Editing a helical minibinder against a Mucilaginibacter protein

The target is a putative membrane protein from Mucilaginibacter, or possibly one domain of it.

Target sequence: MKKLIYPVLGLALMFSVQSCMDNYKAKYLNEKTLADDAGISLIKNGIEGGMTEIAASKIALKNSQNPQVVSLAQMMIADHTKANKVLDSIEDDKLISEKDTISGEHKEMLDSLQTKTGAAFDRAYVSMMIHDHKEAIDLFKDASDDKNQTIQDFARQTLPTIEQHLEMAKNIDASLK

Starting binder, a 65-residue minibinder: MSIASAIKIITLLIELIIEMRRAKSSEEDIRKVVKHIKKGKDDPELLQLIIANQIYQARFKRRRQ

Computed backbone of the complex, before any changes:
Amino acid sequence: MKKLIYPVLGLALMFSVQSCMDNYKAKYLNEKTLADDAGISLIKNGIEGGMTEIAASKIALKNSQNPQVVSLAQMMIADHTKANKVLDSIEDDKLISEKDTISGEHKEMLDSLQTKTGAAFDRAYVSMMIHDHKEAIDLFKDASDDKNQTIQDFARQTLPTIEQHLEMAKNIDASLK
Amino acid sequence: MSIASAIKIITLLIELIIEMRRAKSSEEDIRKVVKHIKKGKDDPELLQLIIANQIYQARFKRRRQ
């Protein structure tokens, strides 16, 4: 009976070592060719953020009568639709398989926005745009030094647009008093 | 394809299934995984790397939750 234990233990140890080497190769591939953890976070959080901001801005086109808010919302839809098309292409090219969904937190914020009109809507929308773009700036700054050239280039090319969106939202916020 | 490559691919696919269950992968996630794995269908070495990459992603998804 003992003569089968040692070959089975030897086989199990061999599979354990091979599994560790495969995880190392997969991590190296992500860091050098596909996407590392920071790159996956940029792509996933960038797409989620853009989906949220497009949805919020479509609500703004319905619920706001402030020309500055409407103009910002139109720009948000156009710029984030364009950015998300590029992110979707990178996501597919980098073999990222997790589905794209709006977070529960952002769904709650969108539901709240839908119930507001007038000045209350404008304040809530602009506050949301400021908050989300501050987070996006941090995300894209981190990705601007990513090891993957495609991710680095996209982050560096897109960061000025995100900064512009933030400054426009801040200017509108100051005017909403 | 060699017998050793076939055994390796099967072992990686089993590990992938386990990790996707642990990550609570959706039906849409699984369809995307299959789409990406098919990109390596004609190159056994590439296929092994793609499957290992999908295992890594399932583990990363779990760490983010």
């Amino acid at each position: 009976m003992k003569k089968l234990i040692y070959p089975v233990l030897g086989l199990a140890l061999m599979f354990s070592v091979q599994s560790c080497m495969d995880n190392y190769k997969a991590k190296y591939l992500n860091e050098k060719t596909l996407a590392d953890d920071a790159g996956i976070s940029l792509i996933k959080n960038g797409i989620e953020g853009g989906m949220t901001e497009i949805a919020a801005s479509k609500i703004a086109l319905k619920n706001s009568q402030n020309p500055q808010v409407v103009s910002l919302a139109q720009m948000m839809i156009a710029d984030h639709t364009k950015a998300n098309k590029v992110l979707d292409s990178i996501e597919d090219d980098k073999l990222i398989s997790e589905k794209d969904t709006i977070s529960g937190e952002h769904k709650e914020m969108l539901d709240s926005l839908q119930t507001k009109t007038g000045a209350a809507f404008d304040r809530a929308y602009v506050s949301m745009m400021i908050h989300d773009h501050k987070e996006a700036i941090d995300l894209f700054k981190d990705a601007s030094d990513d090891k993957n050239q495609t991710i680095q280039d996209f982050a560096r090319q897109t960061l000025p647009t995100i900064e512009q969106h933030l400054e426009m939202a801040k200017n509108i916020d100051a005017s909403l008093k | 394809m060699s017998i050793a490559s076939a055994i390796k691919i099967i072992t990686l696919l089993i590990e992938l299934i386990i990790e996707m269950r642990r990550a609570k992968s959706s039906e849409e996630d699984i369809r995307k995984v299959v789409k990406h794995i098919k990109k390596g269908k004609d190159d056994p070495e590439l296929l092994q790397l793609i499957i290992a990459n999908q295992i890594y992603q399932a583990r990363f998804k779990r760490r983010r939750q």

The site centers on target residues E91 to D100, where an acidic helix end runs into a loop, and includes target D37 and I40 on another helix. Every structure here is computed, and every verdict on binding is a prediction drawn from a model, not a measurement. Each round edits the reference, meaning the best design so far. Residues belong to the binder unless labeled as the target's.

Round 1 combines K32→L, H36→I and I50→L, which are predicted to make the binder worse at holding the target. In helix 2, K32 forms salt bridges with target E91 and D100, while H36 hydrogen-bonds to the backbone of target I96. I50, in helix 3, packs against target L95. The variant has no reliable pose. Replacing polar groups with hydrocarbon may be costly here, but the edits cannot be judged separately.

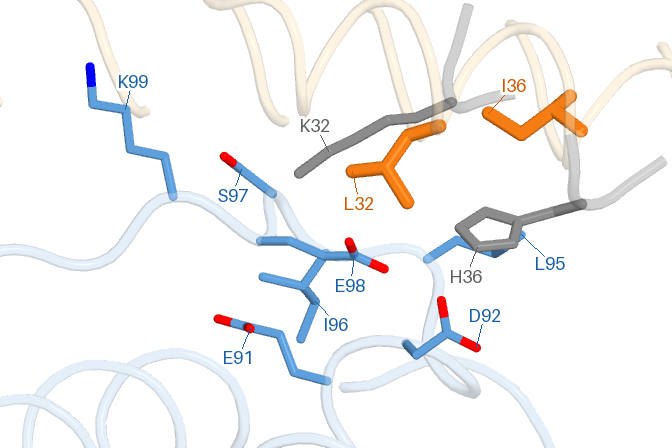
K32→L and H36→I near target E91, D92 and L95 to K99, with old side chains gray, new ones orange and target residues blue. These views use one predicted model apiece and draw its polar contacts as dashes; the text goes by what most predictions agree on, which may be fewer bonds.

Round 2 introduces S26→T, and we see steady predicted binding. S26, in the loop before helix 2, rests against target K99, which threonine only grazes. The extra methyl group apparently offers nothing, and the reference keeps serine.

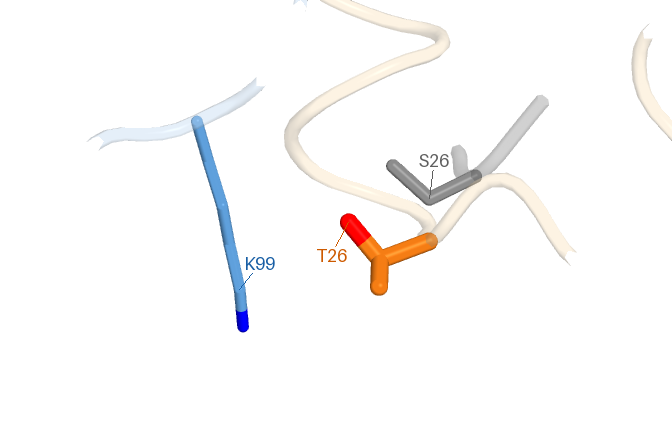
S26→T beside target K99.

In round 3, K32→N, K39→I and K61→R together seem strongly unfavorable to predicted binding. K39, in helix 2, makes a salt bridge with target D92, and K61, in helix 3, lies against target E98. The model cannot place the variant with confidence. Arginine preserves one positive charge, but two others vanish from an acidic surface, a plausible cause.

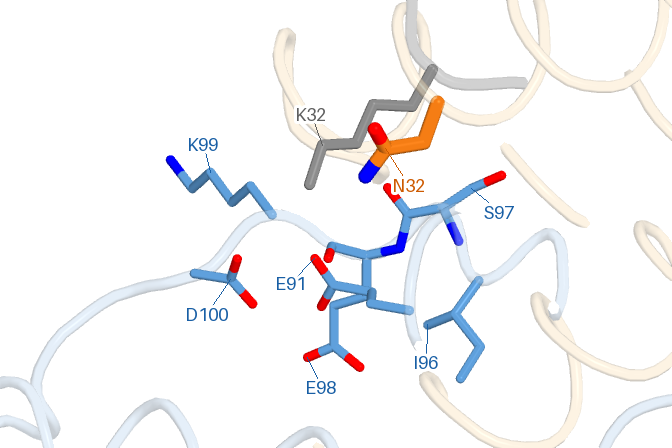
K32→N overlaid on the earlier pose, near target E91, S97 and D100.

Round 4 tries H36→M, which the prediction says makes the binder far worse at holding the target. Besides its hydrogen bond, H36 packs against target D92, L95 and S97. Methionine leaves no dependable pose, suggesting that a flexible, nonpolar chain cannot stand in for a flat ring with a polar edge.

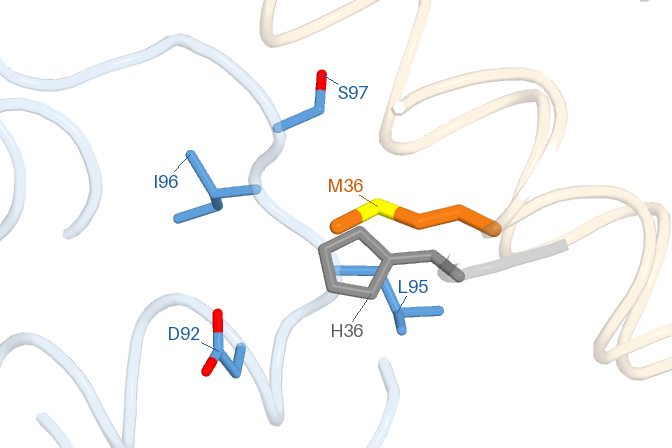
H36→M among target D92, L95, I96 and S97.

If we introduce D29→V, V33→I and I55→V in round 5, we see looser predicted binding. In helix 2, D29 lies against target E98 and K99 and hydrogen-bonds to the latter's backbone, while V33 just brushes target S97. I55, in helix 3, has no consistent target contact. The new pose is uncertain. Valine lacks aspartate's hydrogen-bonding group, though the other edits may also contribute.

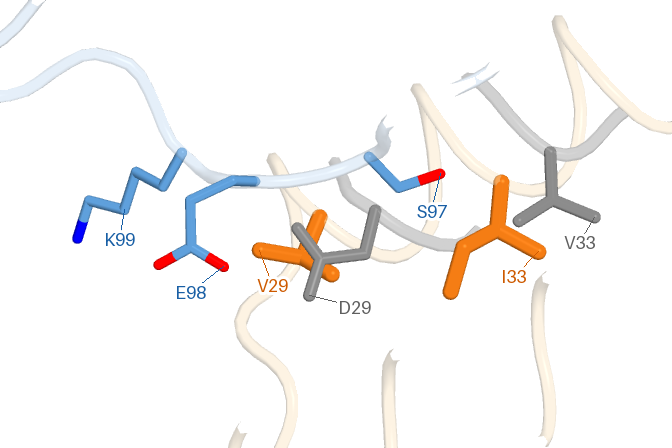
D29→V and V33→I near target S97, E98 and K99.

In round 6, K32→A appears unfavorable to predicted binding. Alanine can neither pair with target E91 and D100 nor offer much packing against target S97, and no convincing pose emerges. This single edit shows that the lysine matters, perhaps through both reach and charge.

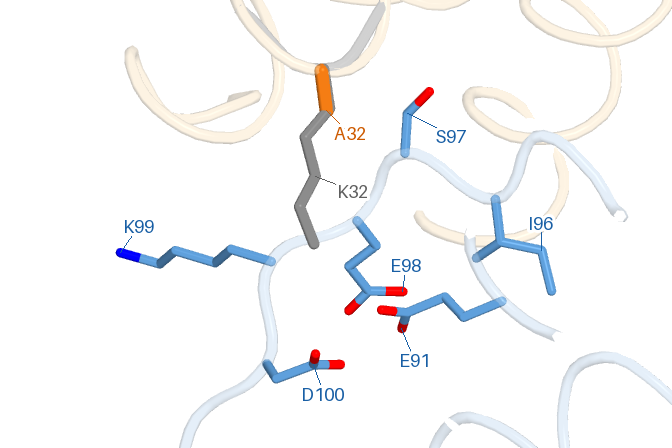
K32→A overlaid on the earlier pose, near target E91, S97 and D100.

Round 7 makes D29→E, and according to the prediction the binder becomes better at holding the target. Glutamate keeps the packing against target E98 and K99 and the bond to the latter's backbone. Its extra methylene may ease that geometry, but the unchanged contacts do not explain the gain. This design becomes the reference.

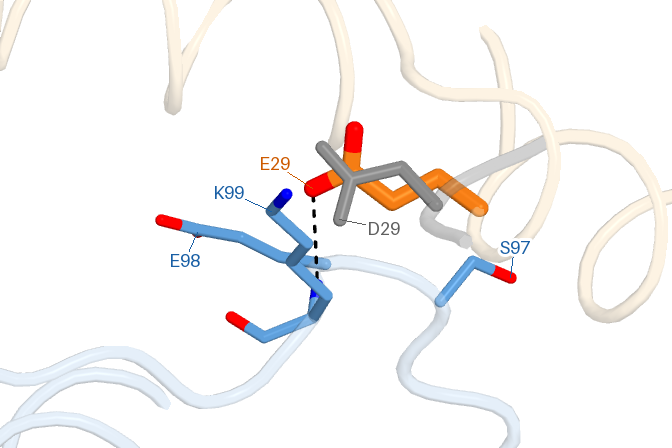
D29→E beside target S97, E98 and K99.

With E15→S, K39→N and R59→N in round 8, we see much looser predicted binding. E15 in helix 1 and R59 in helix 3 make no lasting target contacts. In this reference, K39 only packs against target L95, which the shorter asparagine may not reach. With no trustworthy pose, we cannot separate that possibility from effects on the binder's own fold.

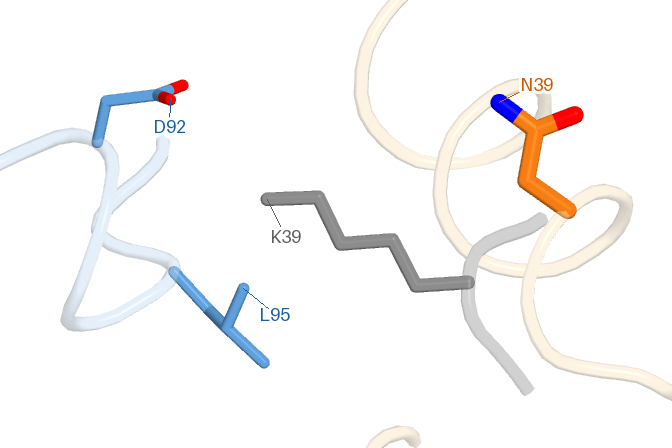
K39→N overlaid on the earlier pose, near target D92 and L95.

In round 9, K32→Y seems unfavorable to predicted binding. K32 now packs against target S97 without its earlier salt bridges. Tyrosine does the same, although the pose shifts. Since both a small and a large neutral replacement lose ground, lysine's charge or flexibility probably counts for more than bulk.

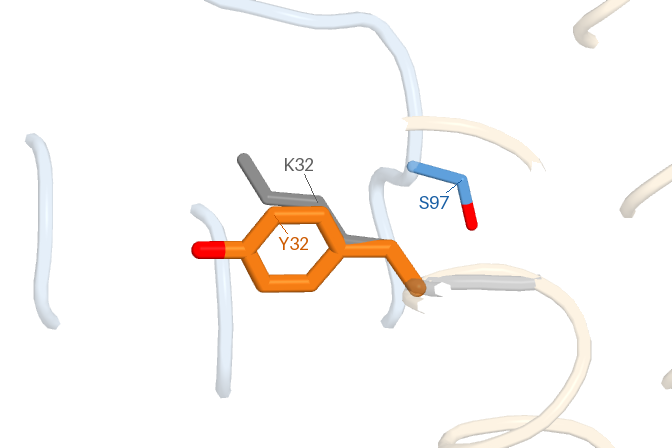
K32→Y beside target S97, with the old binder overlaid on the new pose.

Round 10 tries Q57→R, which is predicted to leave the binder far worse at holding the target. Q57, in helix 3, hydrogen-bonds to the backbone of target L95 and S97 and packs against target I96. Arginine yields no reliable pose. Glutamine's amide both donates and accepts hydrogen bonds, whereas the longer arginine side chain only donates and may not fit.

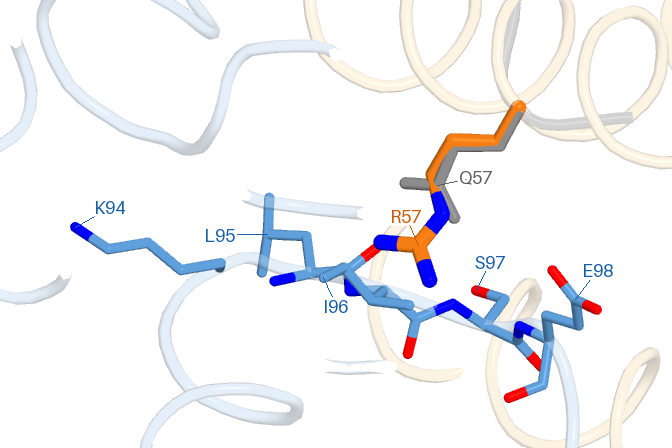
Q57→R overlaid on the earlier pose, near target K94 to E98.

If we introduce V33→E in round 11, we see far looser predicted binding. Valine makes only glancing contact with target S97, yet its replacement leaves the pose unresolved. So light a contact hardly explains the loss. Glutamate may put a charge in a cramped space or disturb the binder's helix packing.

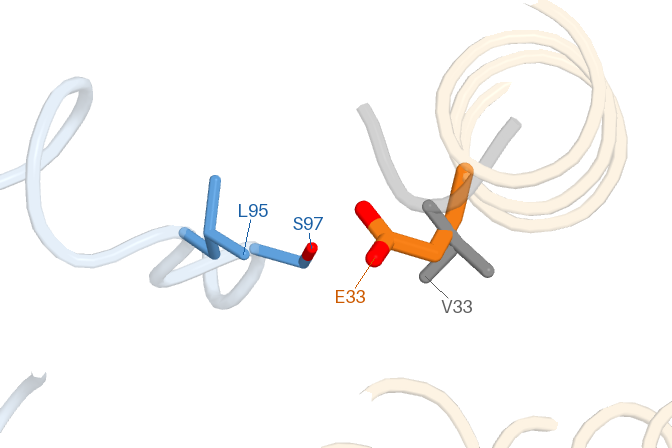
V33→E overlaid on the earlier pose, near target L95 and S97.

In round 12, E29→Q, K35→A and Y56→L appear highly unfavorable to predicted binding. E29 holds the backbone of target K99, K35 in helix 2 pairs with target D92, and Y56 in helix 3 hydrogen-bonds to target D37. No credible pose remains. Glutamine can still hydrogen-bond, but alanine and leucine cannot serve those aspartates, so several losses may add up.

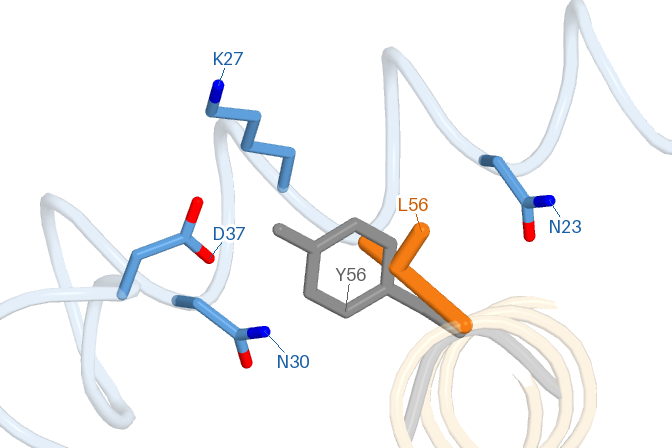
Y56→L overlaid on the earlier pose, near target K27, N30 and D37.

Round 13 makes Q57→F, and the prediction has the binder worse at holding the target. The pose shifts, the ring packs against target I40, K94, L95 and I96, and Y56 also meets target I40. However, glutamine's backbone hydrogen bonds disappear, as does the salt bridge from K35 to target D92. Together with the arginine result, this suggests that a well-fitted amide is worth more here than extra packing.

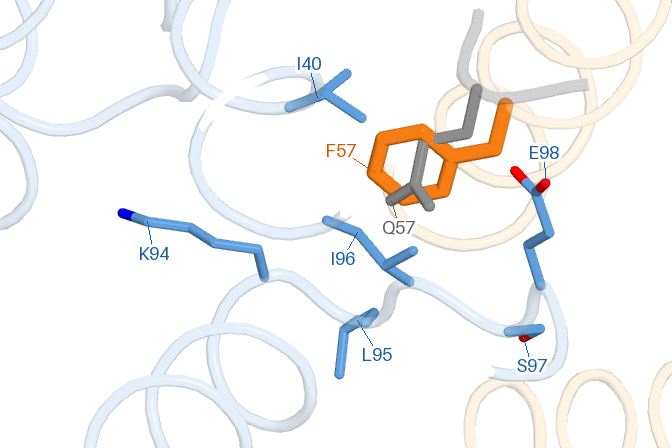
Q57→F among target I40 and K94 to E98.

With Y56→P in round 14, we see much looser predicted binding. Proline has no hydroxyl to offer target D37, and the model finds no secure pose. It also lacks the backbone NH that a helix needs, so distortion of helix 3 may matter as much as the missing bond.

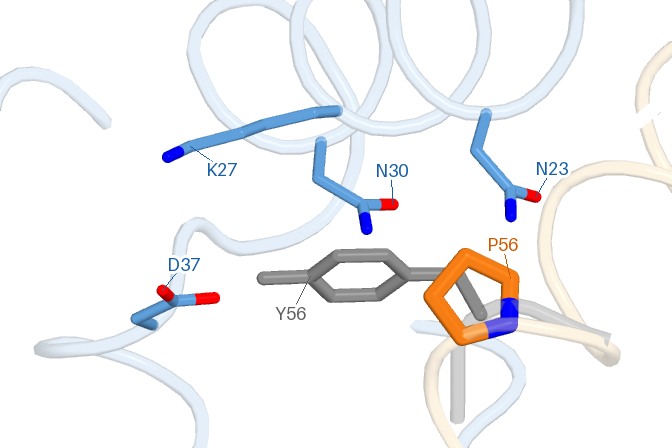
Y56→P overlaid on the earlier pose, near target K27, N30 and D37.

In round 15, E15→Q, A52→L and F60→R seem strongly unfavorable to predicted binding. Neither E15 nor A52, in helix 3, regularly touches the target. Farther along helix 3, F60 packs against target D37 and I40. The variant's placement is uncertain. Arginine might suit the aspartate but cover the isoleucine poorly, though crowding from the new leucine is also possible.

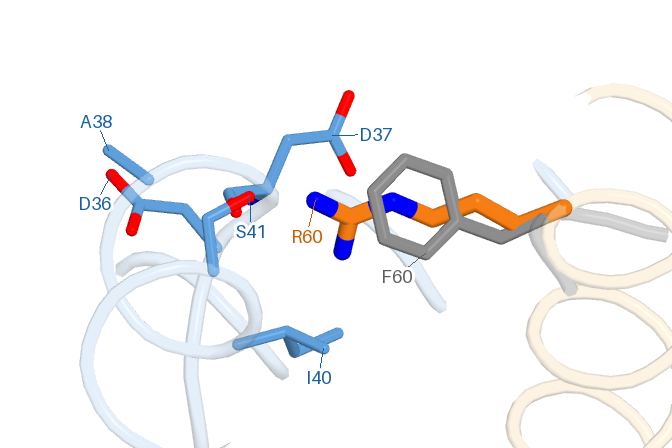
F60→R overlaid on the earlier pose, near target D37 and I40.

Round 16 tries L49→M, which is predicted to make the binder far worse at holding the target. L49, in helix 3, packs against target L29, and methionine gives no dependable pose. Both are hydrophobic, so leucine's branched shape may matter, but one contact does not account for so large a drop.

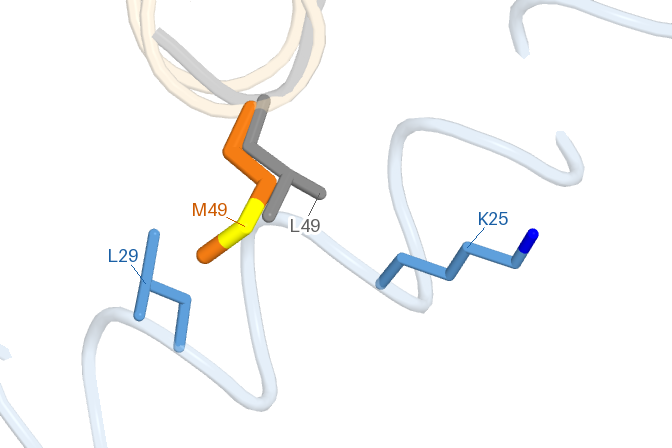
L49→M overlaid on the earlier pose, near target K25 and L29.

If we introduce S26→D, H36→Y and Y56→R in round 17, we see much tighter predicted binding. D26 keeps serine's packing against target K99 and adds a salt bridge to it. Y36 retains histidine's contacts with target L95 and S97 and the bond to the target I96 backbone. It also packs against target D92 and I96 and hydrogen-bonds to that aspartate, consistent with this position suiting a polar ring. R56 replaces tyrosine's hydrogen bond to target D37 with a salt bridge, packs against target D36 and bonds to the backbone of target A35.

The pose also shifts, so that in helix 3 E45 pairs with target K25 and L46 meets target Y24. Better charge matching is a reasonable explanation, but no single edit can take the credit. All three enter the reference.

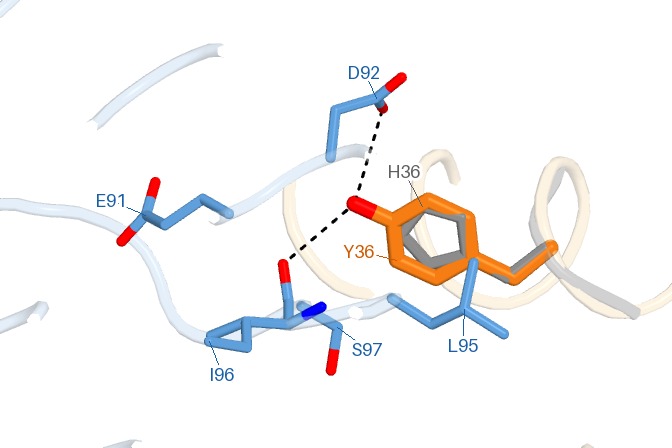
H36→Y near target D92 and L95 to S97, with the old binder overlaid on the new pose.

The best design overall carries S26→D, D29→E, H36→Y and Y56→R. It has a confidently modeled interface and is predicted to bind far better than the start.

Final sequence: MSIASAIKIITLLIELIIEMRRAKSDEEEIRKVVKYIKKGKDDPELLQLIIANQIRQARFKRRRQ

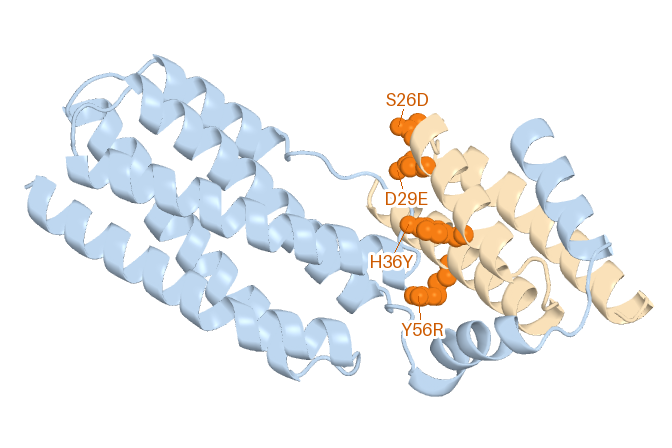
The whole final complex, with the target pale blue, the binder pale orange and side chains that differ from the start as orange spheres.

The predictions favor a binder that hydrogen-bonds to the target backbone from L95 to K99, using glutamine at 57, glutamate at 29 and a polar ring at 36, along with the untested Q54. Around that core they favor complementary charge: D26 for target K99, K35 for target D92, R56 and R63 for target D37, and R64 for target E98. They also favor keeping lysine at 32, valine at 33 and leucine at 49, while I50 and F60 cover target L95 and I40. The support for positions 35, 39, 50 and 60, and for D26, Y36 and R56, comes only from contacts and grouped edits.

The changes to avoid, on these predictions, are trading polar anchors for nonpolar side chains, neutralizing K32, placing glutamate at 33 or arginine at 57, and putting proline into helix 3. Even a mild-looking swap such as L49→M can be costly.